A binder for this site on a DUF2288 domain-containing protein faced a mixed chemical problem. Exposed valine, methionine and tryptophan side chains lay among charged residues and loop backbone, so it had to cover greasy surface without leaving buried polar groups short of partners.

Target sequence: MDSSQHIEIPTYDKLLGETARVSWAEIERMFAVGRVVEVAEPLDLIDVAQAFADDDKDRVRDWMQAGQVGHLADHNAARWAADNSLELWAVVVSPWVLVQERSKR

Starting nanobody (VHH) sequence: QWQLVESGGGLVQAGGSLRLSCTASGFAVSNYTMGWYRQTAGNEREWVAFIDRIGLTLYADSVKGRFTISRDNAKNTVYLQMNSLKPEDTAVYYCATDTQRGFIITFYWGQGTPVTVSS

All structures and outcomes here were computed predictions, not laboratory measurements. Residues are numbered sequentially along each chain, not by an antibody scheme. Each round tested a mutation on the baseline, meaning the best design up to that point.

At the start, the binder's CDR2 and nearby framework covered target V33, G34 and W96, while CDR3 ran alongside the target's N-terminal segment and reached target R35.

## Round 1: T106N

When the binder took on T106N, its predicted engagement with the target was about the same. In CDR3, T106 had rested against target H6 and hydrogen-bonded to it, whereas asparagine only grazed target Q5 and H6. That bond apparently contributed little, as is common where water can replace a partner. The baseline kept threonine.

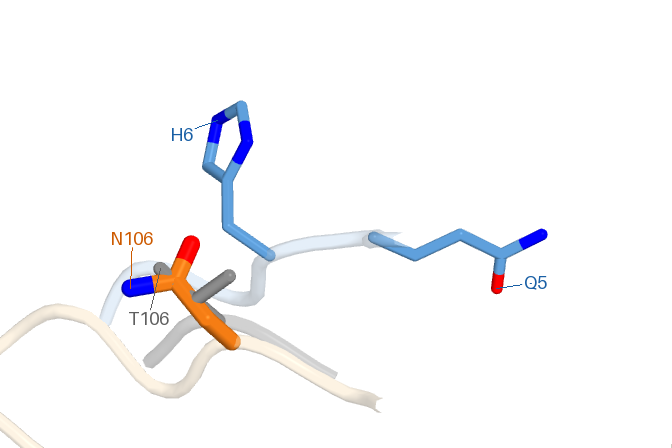
T106N beside target Q5 and H6, with the old side chain in gray, the new one in orange and target residues in blue. In every panel, a dashed line is a polar contact in that particular model; the text counts only contacts that most of the models share.

## Round 2: D98E

In terms of predicted binding, D98E was a step backward from the baseline. D98, in CDR3, had formed a salt bridge with target R35. Glutamate carries the same charge one methylene farther out, yet this variant could not be placed reliably on the target. Charge alone therefore seemed insufficient.

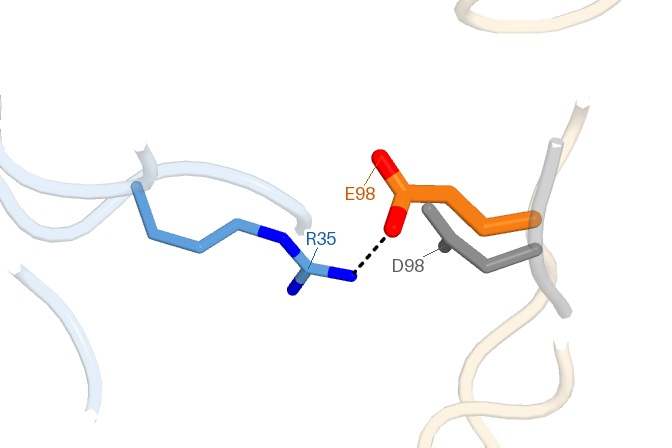
D98E shown with target R35.

## Round 3: F107N

With F107N, the modelled association seemed to deteriorate. F107, in CDR3, had laid its ring against target I7 and V33 while its backbone hydrogen-bonded to that of target Q5. No trustworthy arrangement emerged for the variant, but a small polar amide would plausibly cover those aliphatic side chains poorly.

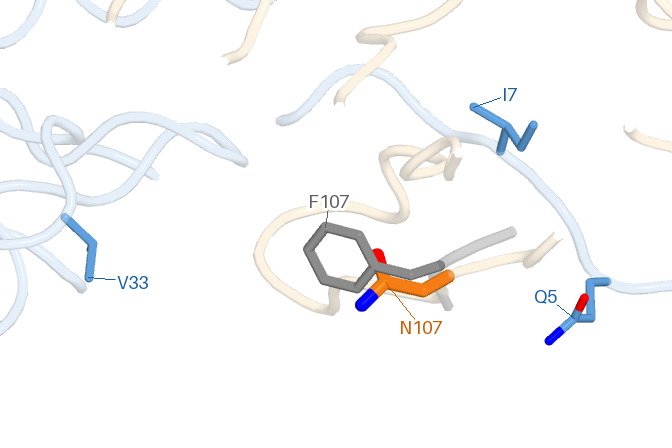
F107N shown with target Q5, I7 and V33.

## Round 4: D98F

The D98F mutant showed diminished binding in the prediction. Phenylalanine removed the charge that had paired with target R35 and added a bulky ring. Either change could have mattered, and the complex was too uncertain to reveal any replacement contacts. The starting design remained the baseline.

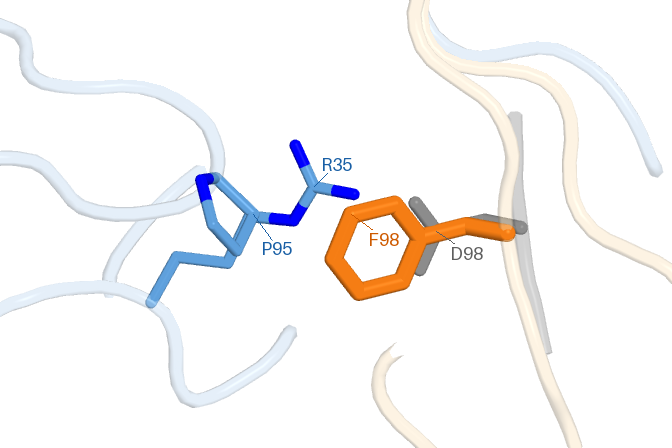
D98F laid onto the earlier design's pose, near target R35 and P95.

## Round 5: F50M

Once F50M was made, predicted recognition of the target improved. In CDR2, F50 had touched target V33, G34, R35 and W96, and methionine kept all but V33. Nearby, binder D52 gained packing and a hydrogen bond with target W96, while framework Y37 lost its bond to the backbone of target V33.

A flexible, unbranched side chain may have let CDR2 settle around the tryptophan more comfortably than a rigid ring did. F50M was carried forward.

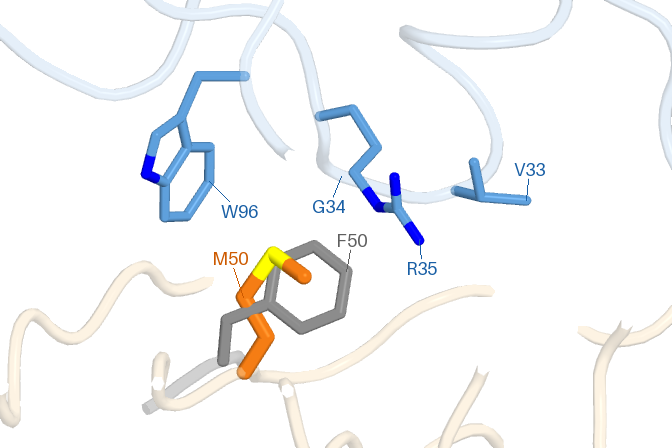
F50M among target V33, G34, R35 and W96.

## Round 6: D98E

The model suggested that D98E, now on the F50M baseline, left affinity far lower than before. Glutamate retained the salt bridge with target R35 and also packed against it, so the contacts did not explain the loss. The longer side chain may have reached its partner only in an awkward geometry.

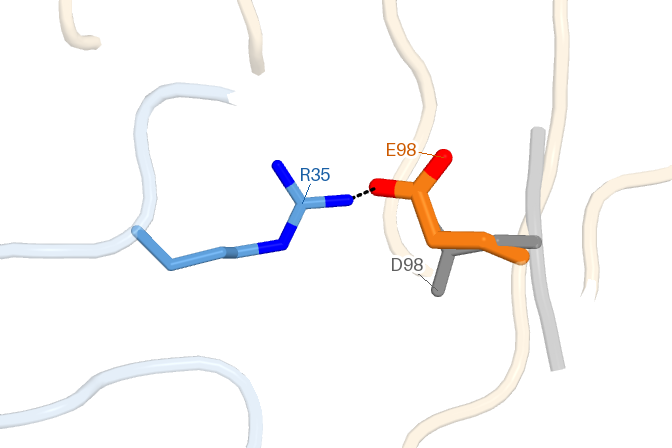
D98E in the M50 binder, with target R35.

## Round 7: F107W

When the binder took on F107W, its computed engagement was impaired. Tryptophan kept the backbone bond to target Q5 and the packing against target I7 and V33. Binder Y37, meanwhile, traded packing on target V33 for a hydrogen bond to its backbone. The larger ring may have disturbed its neighbours, although these small changes gave no clear cause.

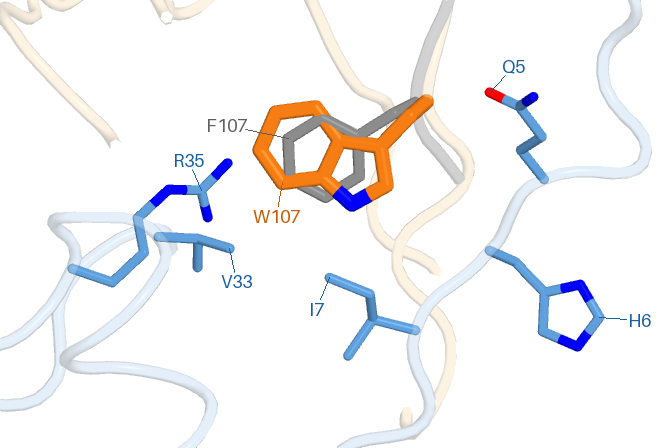
F107W with target Q5, H6, I7, V33 and R35.

## Round 8: I105Y

For predicted binding, I105Y was a step back from the baseline. I105, in CDR3, had nestled against target I9, M30 and R35. Tyrosine kept the backbone bond to target I7 but packed only on M30. Binder Q100 gained a hydrogen bond to target Y12, and binder F103 reached target D13, evidently without compensating. A flat phenol ring probably fitted here less well than a compact, branched side chain.

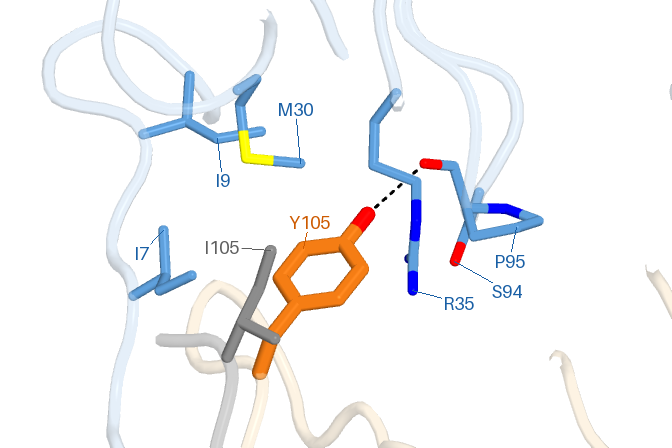
I105Y with target I7, I9, M30, R35, S94 and P95.

## Round 9: D52Y

With D52Y, the modelled association seemed to deteriorate sharply. In CDR2, D52 had both touched and hydrogen-bonded to target W96, whose indole NH is a natural partner for a carboxylate. The variant had no dependable placement, so crowding by the much larger tyrosine and loss of that bond remained only likely explanations.

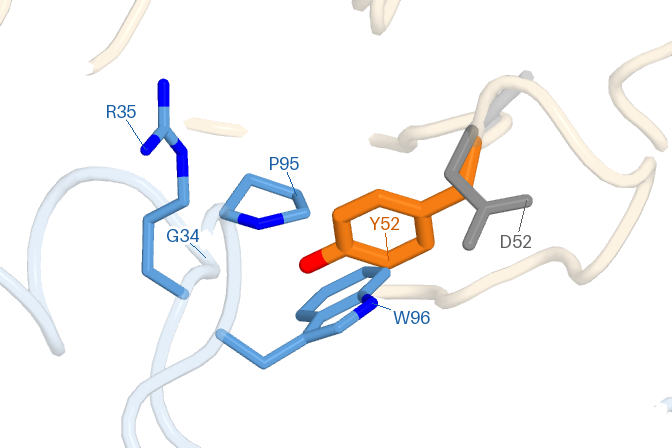
D52Y laid onto the earlier design's pose, near target G34, R35, P95 and W96.

## Round 10: F107L

The F107L mutant had diminished predicted binding. Leucine preserved the backbone bond to target Q5 and leaned on target Q5 and I7, but no longer reached target V33. Being hydrophobic was apparently not enough without the reach and shape of the phenyl ring.

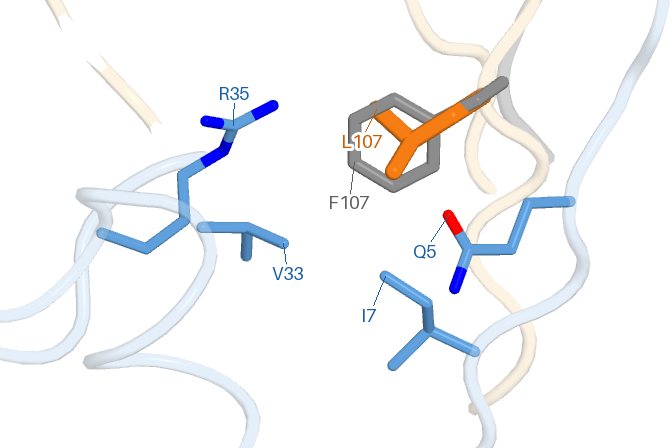
F107L with target Q5, I7, V33 and R35.

## Round 11: F107D

Once F107D was made, predicted recognition deteriorated greatly. The variant could not be positioned with confidence, leaving its contacts unknown. Aspartate put a charge where phenylalanine had covered target I7 and V33, and stripping water from a carboxylate beside such nonpolar partners would probably be costly.

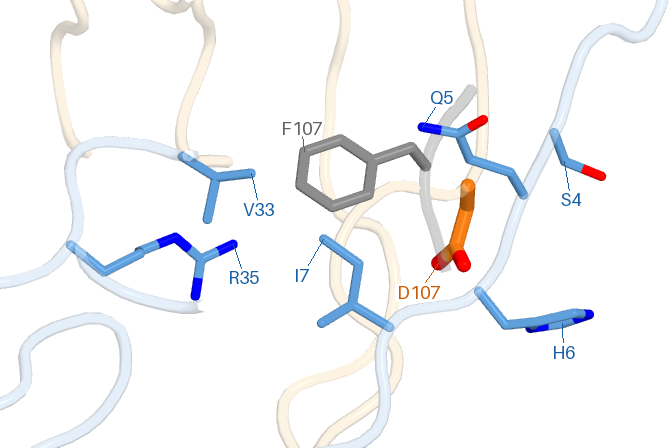
D107 of the F107D variant laid onto the earlier design's pose, near target Q5, I7, V33 and R35.

## Round 12: F107M

The model suggested that F107M left affinity lower than before. Like leucine, methionine held the backbone bond to target Q5 and touched target Q5 and I7 while giving up target V33. Since tryptophan had kept that contact and also fallen short, the position seemed to prefer phenylalanine's particular size and shape. The baseline still carried only F50M.

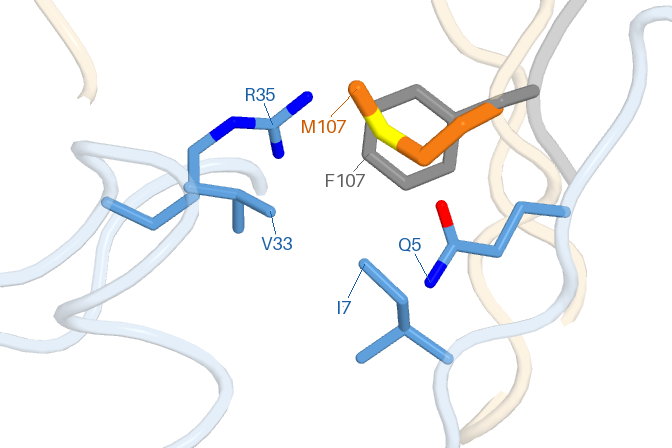
F107M with target Q5, I7, V33 and R35.

## Round 13: G55D

When the binder took on G55D, its predicted engagement was enhanced. Neither glycine nor aspartate at this CDR2 position made a lasting contact with the target. The gain appeared in CDR3, where F103 now packed against target I27.

Replacing glycine restricts a loop's backbone and might have steadied CDR2, but the contacts offered no direct explanation. G55D joined F50M in the baseline.

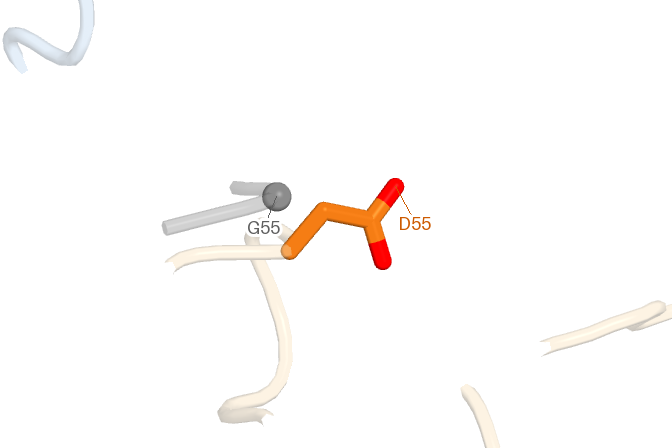
G55D on the binder, with no target residue close enough to be drawn.

## Round 14: I105Y

In terms of predicted binding, I105Y was a step backward from the updated baseline. Here I105 had packed on target M30 and R35, and tyrosine did likewise. The difference lay at binder Q100, which lost its hydrogen bonds to target R35 and the backbone of target P95, along with its packing on P95, and bonded to target S94 instead. The ring's bulk may thus have been paid for by a neighbour.

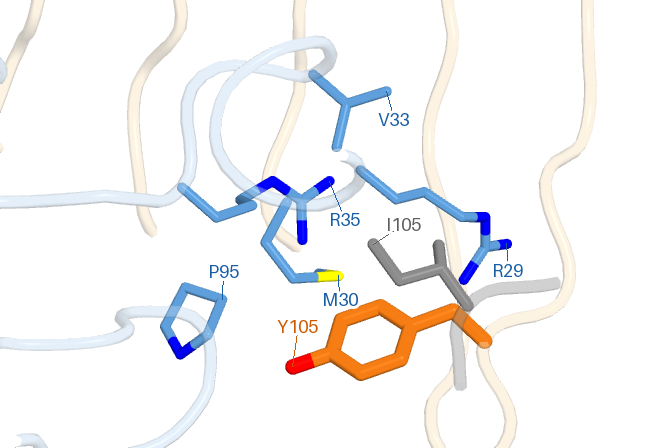
I105Y with target R29, M30, V33, R35 and P95.

## Round 15: I105F

With I105F, the computed association seemed to weaken. The binder shifted on the target, and phenylalanine left target R35 to lie against target I9, Y12 and M30, with a backbone bond to target I7. Binder T33 met target R35, and binder Y37 bonded to the backbone of target V33.

Binder Q100, however, again lost its hold on target R35 and P95, packing on target Y12 instead. Because phenylalanine lacks tyrosine's hydroxyl, aromatic bulk was the likelier shared problem. Isoleucine stayed.

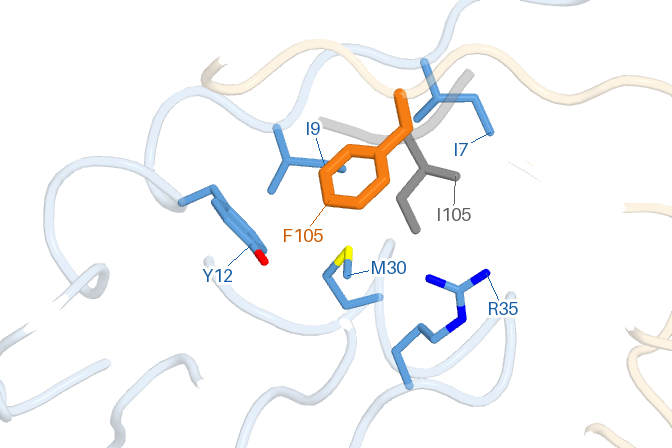
I105F with the old binder laid onto the new pose, near target I7, I9, Y12, M30 and R35.

## Round 16: D98E

The D98E mutant, now built on F50M and G55D, showed greatly diminished predicted binding. Aspartate had still been paired with target R35, whereas glutamate yielded no reliable complex. Its poor showing in every background tested suggested that side-chain length mattered here even with the charge conserved.

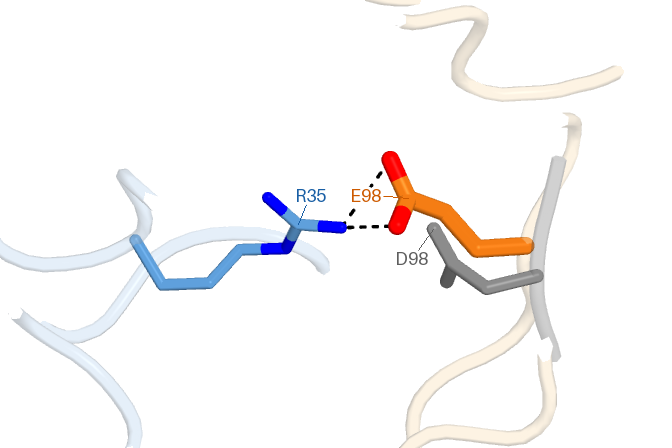
D98E in the binder carrying M50 and D55, with target R35.

## Round 17: N31T

Once N31T was made, predicted recognition continued essentially unaltered. In CDR1, N31 had only brushed target D2 and S3, and threonine made no persistent contact. So peripheral a position probably had little to lose, and the baseline kept asparagine.

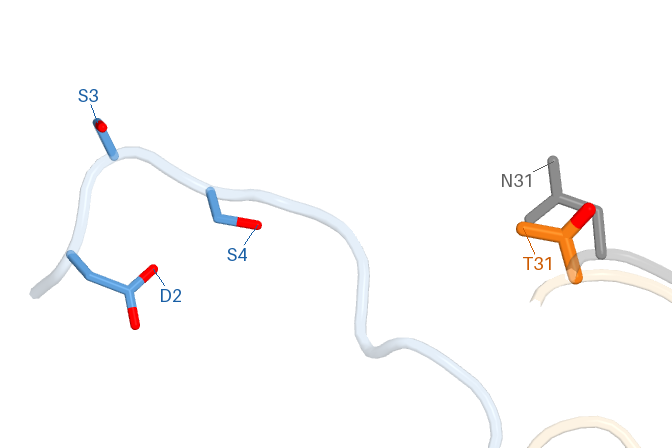
N31T near target D2, S3 and S4.

## Round 18: L58N

The model suggested that L58N left affinity far higher than before. In CDR2, L58 had packed against target H71 and W96. Asparagine gave up W96, stayed against H71 and hydrogen-bonded to the backbone of target G34. Binder T57 gained a backbone hydrogen bond to target H71, and binder F103 reached target V22. In exchange, binder W47 left target H71, and binder M50 left target G34 and R35.

Asparagine is close to leucine in shape, but its amide can satisfy a backbone polar group that leucine can only cover. That pairing plausibly outweighed the lost packing. L58N entered the baseline.

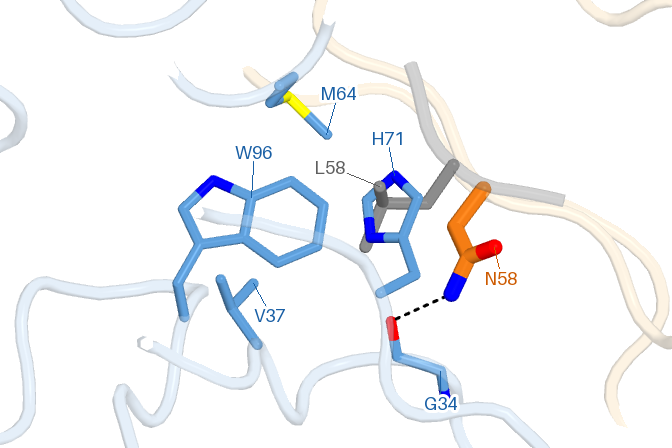
L58N among target G34, V37, M64, H71 and W96.

## Round 19: N58M

When the binder took on N58M, its predicted engagement was impaired. Methionine packed broadly against target V37, M64, H71 and W96, but the bond to target G34 disappeared, as did that between binder T57 and target H71. Binder W47, M50 and L56 gained packing on target H71, R35 and V60, respectively, while M50 left target P95 and binder F103 left target V22.

As with leucine, nonpolar contact seemed a poor substitute for well-placed hydrogen bonds. Asparagine was retained.

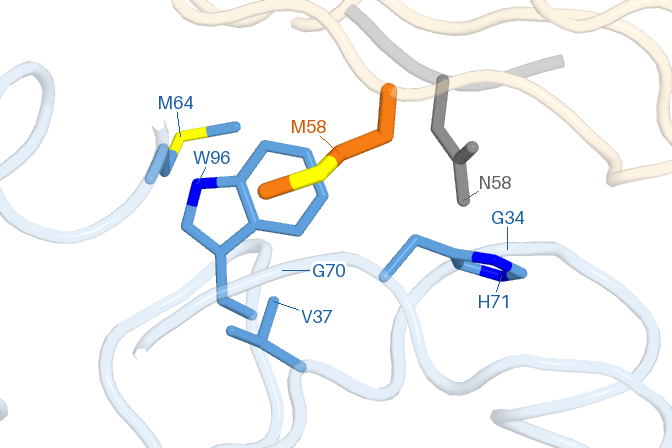
N58M among target G34, V37, M64, G70, H71 and W96.

## What the predictions favored

The best design carried F50M, G55D and L58N. It was predicted to bind far better than the start, with a confidently modelled interface.

Final sequence: QWQLVESGGGLVQAGGSLRLSCTASGFAVSNYTMGWYRQTAGNEREWVAMIDRIDLTNYADSVKGRFTISRDNAKNTVYLQMNSLKPEDTAVYYCATDTQRGFIITFYWGQGTPVTVSS

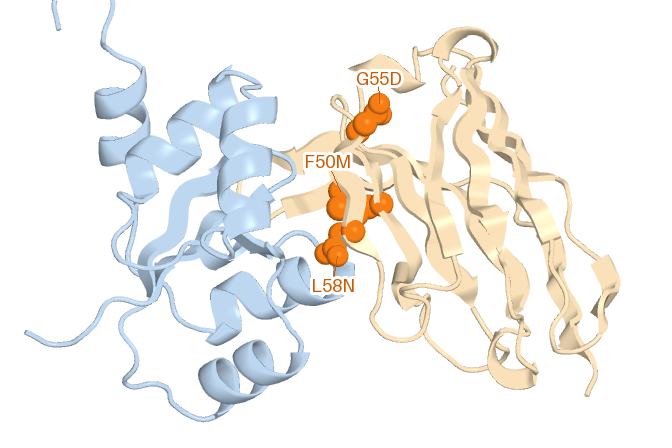
The whole final complex, with the target in pale blue, the binder in pale orange and the side chains changed by F50M, G55D and L58N as orange spheres.

The predictions favored a binder that gripped the target loops bearing G34, R35, P95 and W96. In CDR2, that meant flexible methionine at 50, a small hydrogen-bonding aspartate at 52 beside target W96, and asparagine at 58 to pair with the backbone of target G34. Aspartate was preferred to glycine at binder position 55, for no evident contact reason. Binder R53 formed a salt bridge with target D55, and framework W47 covered target V33 and G34, though neither was varied.

In CDR3, the predictions favored short, acidic D98 opposite target R35 and compact, aliphatic I105 against target M30 and R35. Binder Q100 linked target R35 and P95, and binder F103 occupied a largely hydrophobic patch including target V22, I27, M30, V92 and V97, although substitutions at both went untested. Phenylalanine was the preferred residue at 107 in the earlier baselines, even though it was not among the final contacts.

The changes to avoid, by these predictions, were longer or bulkier side chains at binder positions 98 and 52, aromatic rings at 105, replacement of F107, especially by aspartate, and nonpolar residues at 58, where the target's backbone offered a hydrogen bond.